The target is Ribonuclease P protein component 1 from Archaea, and the binder is a nanobody.

Target sequence: MNVNKRKIKWLKRSALKHEIIGKRIEVIDSSCPHYVGIKGIVIDETKNTLKIRCEDGHDRIVPKRSCKFRMWINDEVFVEFNGIEINYRPHERITKSRWV

Starting nanobody sequence, numbered straight along the chain: QVQLQESGGGLVQAGGSLRLSCAASGNISSLINVGWYRQAPGKERELVASISGSGSTYYADSVKGRFTISRDNAKNTVYLQMNSLKPEDTAVYYCAAIAGGGNLVIVAPDDFYDYWGQGTQVTVSS

In silico complex, binder last:
């Protein structure tokens, strides 16, 4: 039995196919530089945006389409993706995201 | 099953360049995620660069700006172009893959990956 394959499958289902609210995230690149470095916990999601609760107590809204994100799965594992990969409404994202 | 074969290692002077290749065979999809790891003598294996099935990339800070990972899906091959090589880059370089990795660039410890190549030695002399 390959434990790593089950772990990878779980990770994909948790990260992009399922809920990303509650995950720690950081904007690591953007066509609009003032978004870069915004980080915190995802507290809301629309088709085009993420709302991030930052450590300073402010909530910031970032566009998905023009940003690249780093999202932590646990202390040892993070994933990076371009926000265009998740540019769907939350319920559509869960059904339309492809796991291969 | 996925089988991986590295090539392109060798001896090079500091400041030189090498291009490593990782050819994949077996049940390959365009969405397979590939990472290059290296292990220097006496050190733990570390991730150097990673590429998603969609072509998104990650680089360790120690190689950013000097190394470029790329893929040719028609050939099922991932490349690591290594420029401005330093003696500290001396290591055995391994390619590793996760079947069905999707669009994610994955940054993880080596035990996260299922498939490994045999490794190729890169030696950078002063």
């Amino acid at each position: 039995m390959n434990v790593n394959k089950r772990k990878i499958k779980w990770l994909k289902r948790s990260a992009l196919k399922h809920e990303i609210i509650g995950k720690r995230i950081e904007v690591i690149d953007s066509s609009c530089p003032h978004y870069v470095g915004i980080k915190g916990i995802v507290i809301d999601e629309t088709k085009n945006t993420l709302k991030i609760r930052c450590e300073d107590g402010h909530d910031r809204i970032v566009p998905k389409r023009s940003c690249k994100f780093r999202m932590w799965i646990n202390d040892e594992v993070f994933v990076e993706f371009n926000g265009i990969e998740i540019n769907y409404r939350p319920h559509e994202r869960i059904t339309k995201s492809r796991w291969v | 099953q996925v089988q991986l074969q590295e090539s392109g290692g060798g001896l090079v002077q500091a400041g030189g360049s090498l291009r490593l290749s990782c050819a994949a065979s077996g049940n390959i999809s365009s969405l397979i995620n590939v990472g290059w790891y290296r292990q220097a003598p006496g050190k733990e294996r570390e991730l150097v660069a990673s590429i998603s099935g969609s072509g998104s990339t990650y680089y360790a800070d120690s190689v950013k700006g000097r190394f470029t990972i790329s893929r040719d899906n028609a050939k099922n091959t991932v490349y690591l172009q290594m420029n401005s090589l330093k003696p500290e880059d001396t290591a055995v370089y391994y390619c590793a893959a996760i079947a069905g990795g999707g669009n994610l660039v994955i940054v993880a410890p080596d035990d996260f990956y299922d498939y490994w190549g045999q490794g190729t030695q890169v030696t950078v002399s002063s």

Every structure and every effect on binding described here comes from a structure prediction model's scoring of the interface, not from an experiment.

Variant 1: N103G with I106V

What happens to the starting design, which is the first running best, when N103G and I106V are made together in the long CDR3 loop?

Result: The pair is predicted to bind much more weakly, so the running best stays as it is. In the running best, the binder's Asn103 hydrogen-bonds to the target's Glu85 and rests against it, while Ile106 makes only slight contact with the target's Phe78 and Val79. With both changes, the model gives no dependable placement for the binder, so no new contacts can be read. Glycine has no side chain with which to replace asparagine's polar contact, which may contribute, but the two changes are not separated.

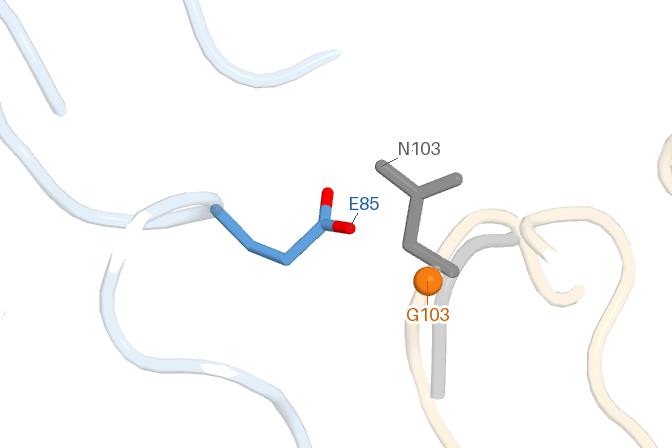
Close-up of N103G laid onto the running best's pose, with the old side chain in gray, the new one in orange and the target's Glu85 in blue. Dashes in these pictures mark polar contacts in a single prediction; the discussion ignores those that don't recur across predictions.

Variant 2: F112D with Y115D

How does the running best respond when two CDR3 aromatics become aspartate, through F112D and Y115D?

Result: Computed binding goes down sharply, and neither change is kept. Phe112 of the binder sits against the target's Lys7, Ile8 and Leu11, whereas Tyr115 has no lasting contact with the target. The predicted interface becomes too uncertain to show what either aspartate touches. A likely factor is the loss of Phe112's large hydrophobic surface beside Ile8 and Leu11, since aspartate is small and charged. Y115D may also matter, and this test cannot rule it out.

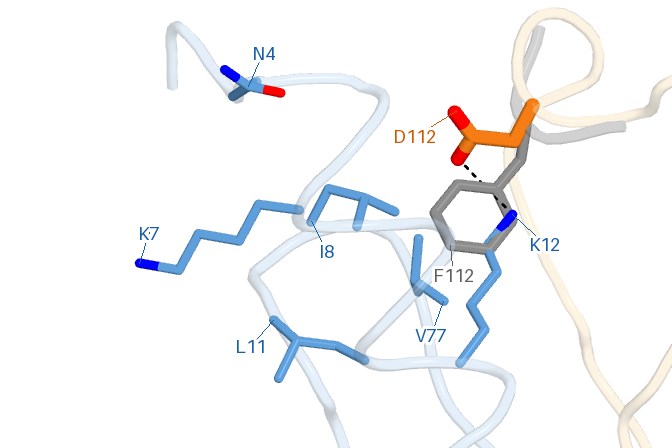
Close-up of F112D near the target's Lys7, Ile8, Leu11, Lys12 and Val77.

Variant 3: Y58L with I106F

What if an aromatic is removed from CDR2 and another is added in CDR3, by making Y58L and I106F together?

Result: This variant is expected to reduce affinity by a large margin, and the running best is unchanged. The binder's Tyr58 lies against the target's Phe78, and Ile106 lightly meets Phe78 and Val79. After the changes, the model cannot place the binder reliably. Leucine is hydrophobic but has no aromatic ring to set against Phe78, which may be part of the cost. The larger side chain at position 106 could equally be responsible.

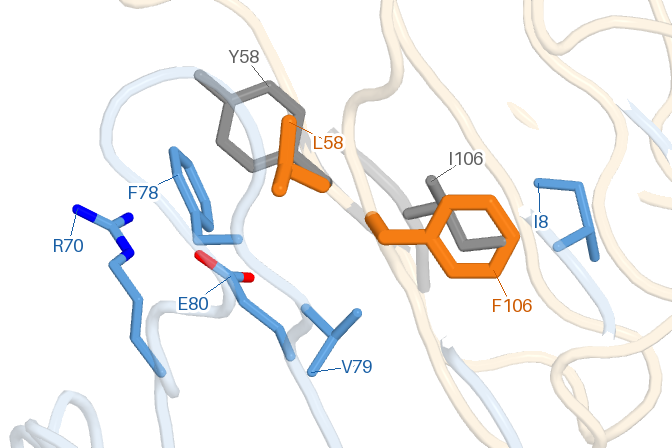
Close-up of Y58L and I106F laid onto the running best's pose, near the target's Phe78, Val79 and Glu80.

Variant 4: I98L with A108S

Can the running best accept two modest CDR3 substitutions, I98L and A108S?

Result: The pair is predicted to be strongly deleterious and is not carried forward. Ile98 of the binder contacts the target's Ile8, and Ala108 contacts Val77. No trustworthy arrangement is predicted for the new side chains. Serine brings a polar group to a spot facing hydrophobic Val77, which may be unfavorable, but the contacts do not explain why such small changes should cost so much.

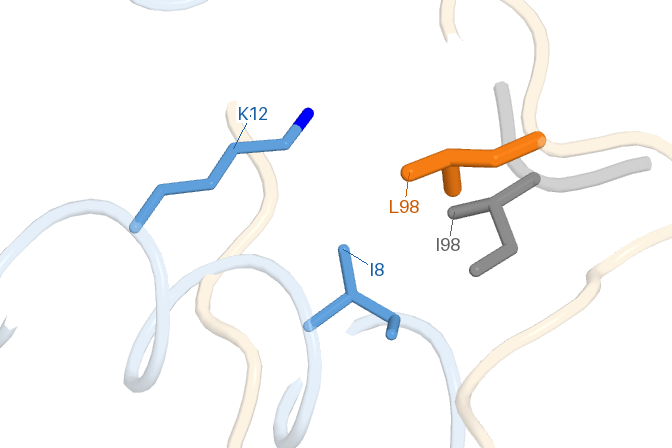
Close-up of I98L laid onto the running best's pose, near the target's Ile8 and Lys12.

Variant 5: G100R

What does a long, positively charged side chain do in CDR3 when G100R is made alone?

Result: Computed binding falls a long way, and glycine stays. The binder's Gly100 only grazes the target's Lys12 and Val100. With arginine there, the model loses confidence in how the two proteins fit together. Arginine and Lys12 are both positively charged, so repulsion is a plausible reason. As the only change, G100R accounts for the whole predicted loss.

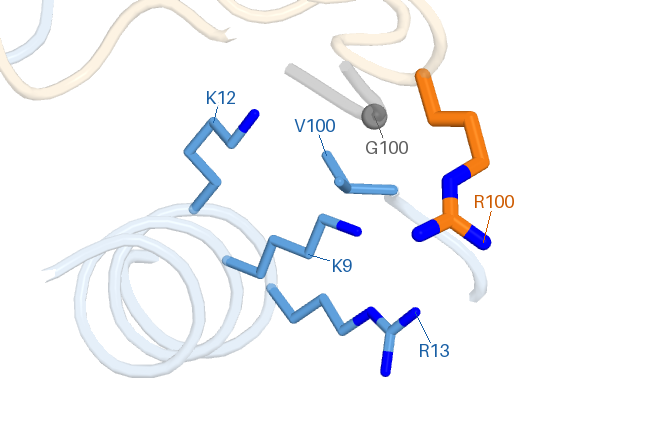
Close-up of G100R near the target's Lys9, Lys12, Arg13 and Val100.

Variant 6: A99P with D110E

What follows from changing two CDR3 positions that have little to do with the target, by A99P and D110E?

Result: The variant is predicted to bind much more weakly, and the running best stands. The binder's Ala99 makes slight contact with the target's Lys12, and Asp110 has no steady contact at all. The changed binder has no reliable predicted position. So few contacts cannot explain so large a drop. Proline is more rigid than alanine and may disturb the loop's shape, but that is only an inference, and D110E is not tested separately.

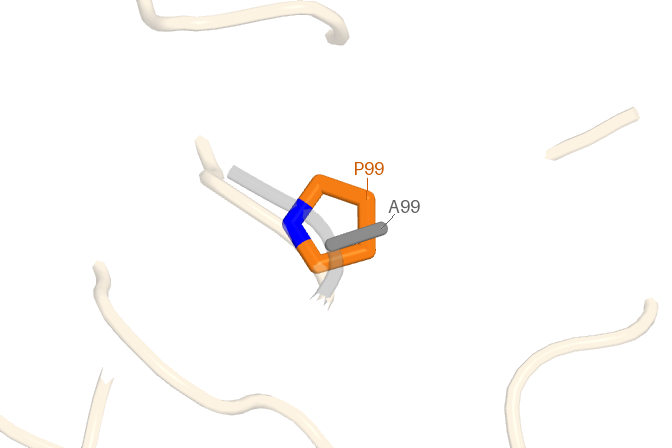
Close-up of A99P laid onto the running best's pose, where no target residue is near enough to be drawn.

Variant 7: G101F

Does a large aromatic help when G101F is made alone in CDR3?

Result: The change is predicted to be neutral, and the running best keeps its glycine. Gly101 of the binder barely meets the target's Lys12 and Val100, whereas Phe101 settles against Ile8, Leu11 and Lys12. The new hydrophobic contacts look suitable, yet they bring no predicted gain. The contacts do not show what offsets them.

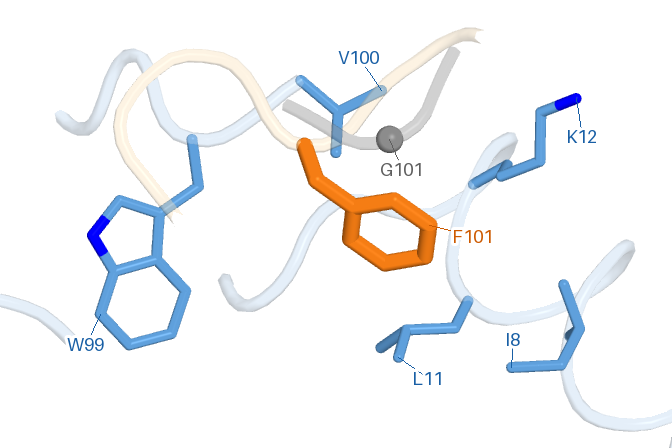
Close-up of G101F near the target's Ile8, Leu11, Lys12, Trp99 and Val100.

Variant 8: Y58W with G101F

What if the same G101F is combined with Y58W in CDR2?

Result: Computed binding goes up, and this pair becomes the new running best. Trp58 keeps the contact with the target's Phe78 that Tyr58 had. The binder also shifts, and Phe101 now lies against Arg13 and Leu16 of the target. Phe112 gains Lys12 but loses Lys7, while Ile98 gives up Ile8. G101F alone was neutral, so the gain appears to depend on having Trp58 as well. Tryptophan's larger aromatic surface may suit Phe78, though Y58W is not tested by itself.

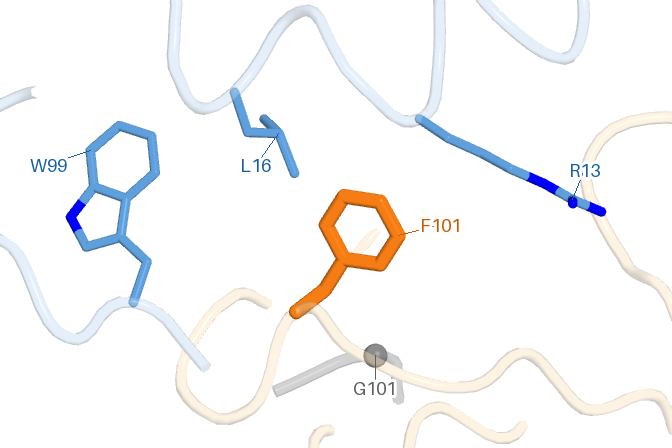
Close-up of G101F, with the old binder laid onto the new pose, near the target's Arg13, Leu16 and Trp99.

Variant 9: A108W

Is there room in CDR3 for the largest side chain, when A108W is made on the new running best?

Result: A108W is predicted to be highly deleterious, so alanine remains. The binder's Ala108 rests against the target's Val77. Once tryptophan replaces it, the predicted complex is no longer dependable. The likeliest reason is size: a small residue fits beside Val77, and a very bulky one may not. Here the loss belongs to a single change.

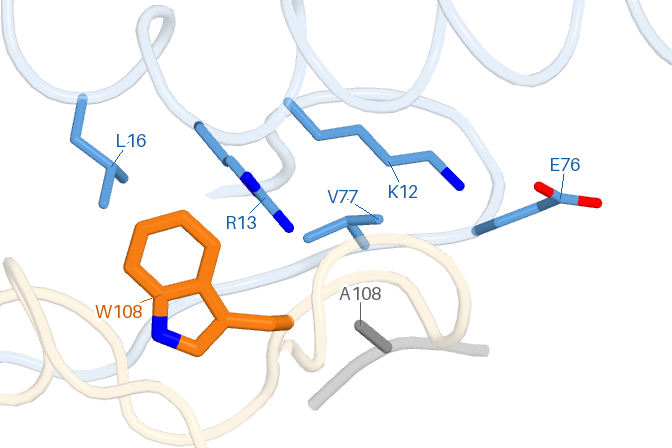
Close-up of A108W laid onto the running best's pose, near the target's Lys12, Leu16, Glu76 and Val77.

Variant 10: V105D with V107N

Can two CDR3 valines give way to polar residues, through V105D and V107N?

Result: The variant is expected to reduce affinity greatly, and both valines are retained. In the running best, the backbone of Val105 hydrogen-bonds with the backbone of the target's Glu80. Val107 pairs in the same way with Phe78 and also lays its side chain against it. The model offers no clear view of these contacts after the changes. Aspartate puts a negative charge near negatively charged Glu80, a possible source of repulsion, but the effect of V107N cannot be separated from it.

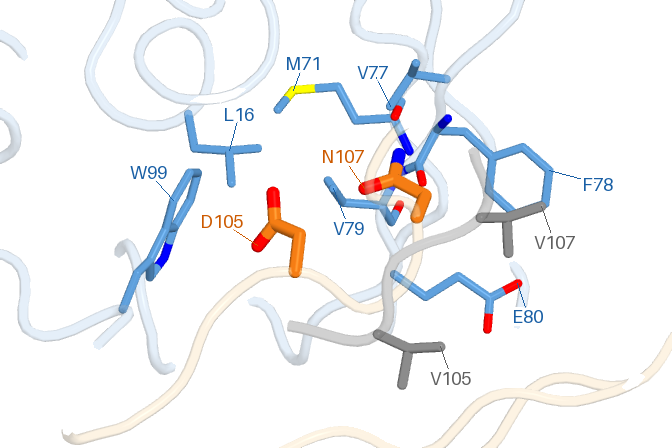
Close-up of V105D and V107N laid onto the running best's pose, near the target's Val77, Phe78, Val79 and Glu80.

Variant 11: V107K with D111E

What does a lysine do at position 107 when V107K is joined by D111E, also in CDR3?

Result: Computed binding drops heavily, and the running best does not change. Val107 of the binder pairs with the target's Phe78 through its backbone and touches it with its side chain. Asp111 makes only faint contact with Lys5 and Lys9. The new interface cannot be predicted with confidence. Replacing a hydrophobic side chain with a charged one beside Phe78 is a reasonable suspect, since D111E keeps its negative charge, but the pair does not prove it.

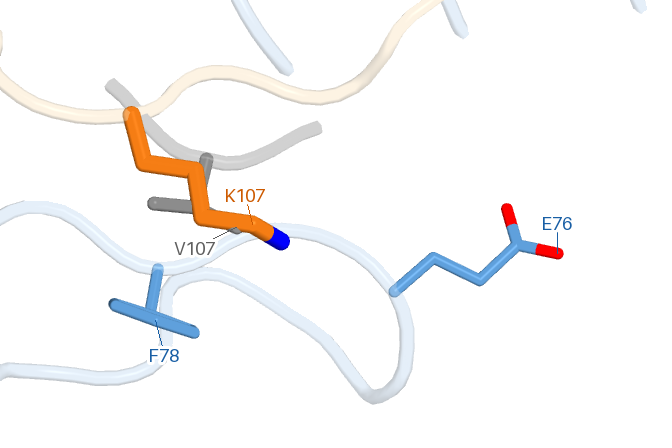
Close-up of V107K laid onto the running best's pose, near the target's Glu76 and Phe78.

Variant 12: V105Y with V107A

Do less polar replacements fare differently at the two valines, when V105Y and V107A are made together?

Result: They are predicted to bind far more weakly than the running best, which is kept. The starting contacts are again the backbone pairings of Val105 with the target's Glu80 and of Val107 with Phe78, plus Val107's side chain against Phe78. None can be traced reliably in the variant. Alanine offers less hydrophobic surface to Phe78 than valine does, which may contribute, while the part played by the bulkier tyrosine remains unknown.

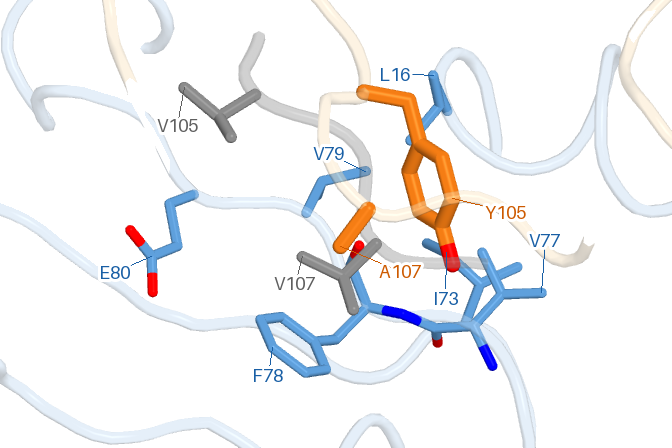
Close-up of V105Y and V107A laid onto the running best's pose, near the target's Val77, Phe78, Val79 and Glu80.

Variant 13: L104F

What changes when one hydrophobic CDR3 side chain is exchanged for an aromatic one, by L104F alone?

Result: L104F is predicted to be beneficial and joins the running best. The binder's Leu104 touches the target's Leu16, Val79, Phe81 and Trp99. Phe104 keeps the last three and gives up Leu16. The aromatic ring probably suits a site containing Phe81 and Trp99, enough to outweigh the lost contact. Because nothing else is altered, the predicted gain comes from this change.

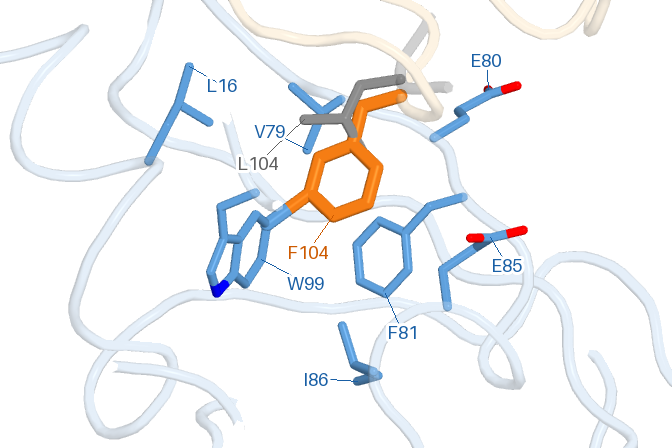
Close-up of L104F near the target's Leu16, Val79, Phe81, Ile86 and Trp99.

Variant 14: D111Y with Y113R

What if a tyrosine is introduced at one CDR3 position and removed from another, through D111Y and Y113R?

Result: The variant is predicted to bind more tightly, and both changes enter the running best. Asp111 had only a slight contact with the target's Lys5. Tyr111 lies against Ile8 and Val77 and hydrogen-bonds to Glu76. Position 113 goes from no steady contact to a light one with Lys12. Elsewhere, Phe101 gains Ala15 and Phe112 gains Leu11. Tyrosine can offer both hydrophobic surface and a polar group, so D111Y is the likelier source of the gain, though Y113R is not ruled out.

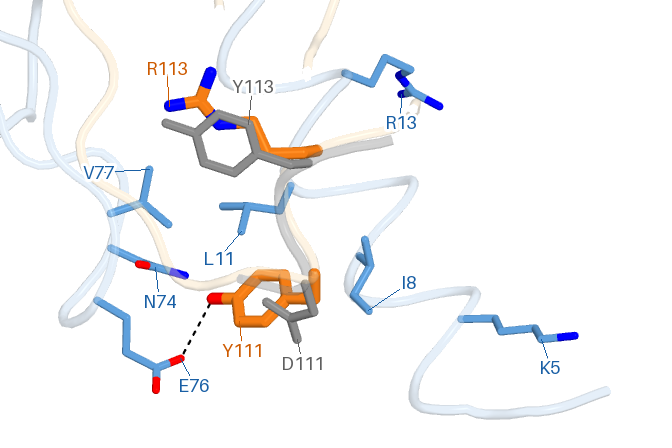
Close-up of D111Y and Y113R near the target's Ile8, Leu11, Arg13, Glu76 and Val77.

Variant 15: I98V with Y111S

How much depends on the new tyrosine and its neighbor in CDR3, when I98V and Y111S are made together?

Result: Computed binding goes down by a wide margin, and the running best holds. The binder shifts on the target. Ile98 had rested on Lys12, but Val98 meets Asn4 instead. Tyr111 had contacted Ile8, Val77 and Glu76, while Ser111 only skims Asn4 and Lys7. Phe101 also loses Leu16. Serine is too small to replace tyrosine's broad contact, which probably matters, but I98V may share in the loss.

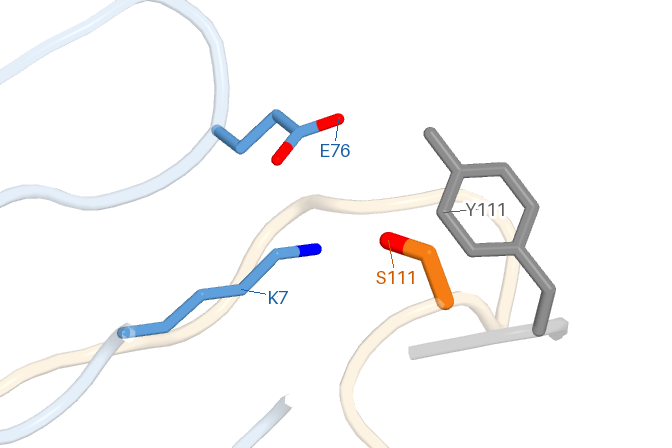
Close-up of Y111S, with the old binder laid onto the new pose, near the target's Lys7 and Glu76.

Variant 16: F101L with I106F

Can an aromatic side chain be moved along CDR3, by making F101L and I106F together?

Result: The pair is predicted to be severely deleterious, so neither change is adopted. Phe101 of the binder had lain against the target's Ala15 and Leu16; Leu101 meets Lys12 and Leu16. Phe106 gains fuller contact with Ala15 and Val79, where Ile106 had only brushed Phe78 and Val79. The contacts therefore do not explain the size of the loss. Leucine's lack of an aromatic ring may play a part, but the two effects are not separated.

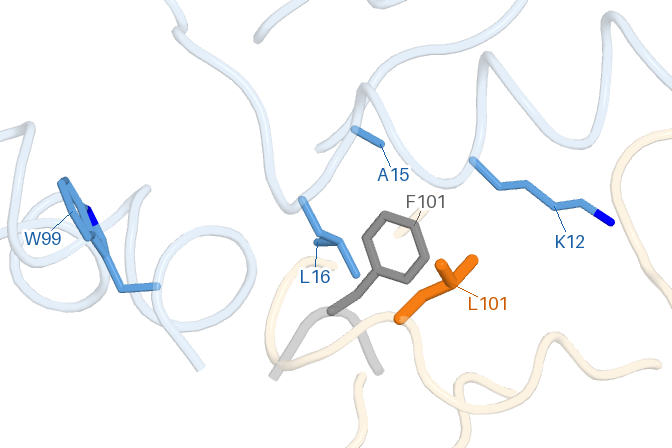
Close-up of F101L near the target's Lys12, Ala15, Leu16 and Trp99.

The overall best

The best design is the one reached with D111Y and Y113R. It carries Y58W, G101F, L104F, D111Y and Y113R, and is predicted to bind far more tightly than the starting design.

Final nanobody sequence: QVQLQESGGGLVQAGGSLRLSCAASGNISSLINVGWYRQAPGKERELVASISGSGSTWYADSVKGRFTISRDNAKNTVYLQMNSLKPEDTAVYYCAAIAGFGNFVIVAPDYFRDYWGQGTQVTVSS

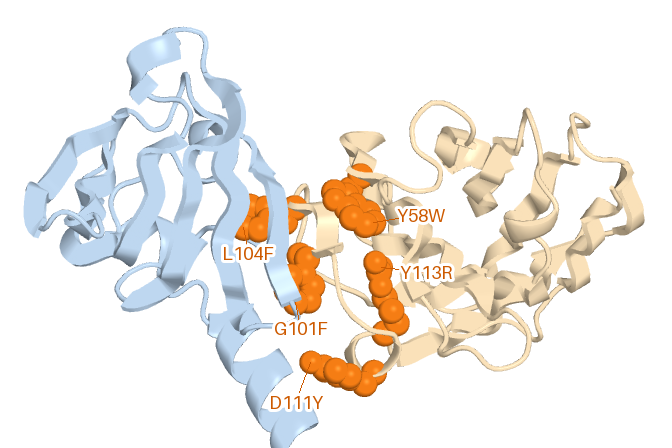
The whole final complex, with the target in pale blue, the binder in pale orange and the side chains that differ from the start as orange spheres.

What this target wants from a binder

The predictions favor a CDR3 that lays hydrophobic and aromatic side chains against the target while its backbone pairs with the strand residues Phe78 and Glu80. The clearest single lesson is at position 104, where phenylalanine beats leucine beside Val79, Phe81 and Trp99. Trp58 against Phe78 and Phe101 against Ala15 and Leu16 also belong to the best design, but Phe101 alone brought no gain, and Trp58 was never tried alone.

Tyrosine is favored at 111, where it reaches Ile8, Val77 and Glu76, although it arrived together with Arg113. Phe112 supplies hydrophobic contact near Leu11, and Asn103 supplies a polar contact to Glu85. Their replacements failed only in pairs, so the need for each is likely rather than shown.

Valine is the safest choice at 105 and 107. Every replacement tried there failed, whether polar, charged, small or aromatic, but always alongside another change. The same caution applies to keeping isoleucine at 98 and 106.

Two things to avoid rest on changes made alone: tryptophan at 108, where small alanine sits by Val77, and arginine at 100, close to positively charged Lys12. More contact is not a sufficient goal either, since added aromatic contacts at 101 and 106 did not always come with better predicted binding.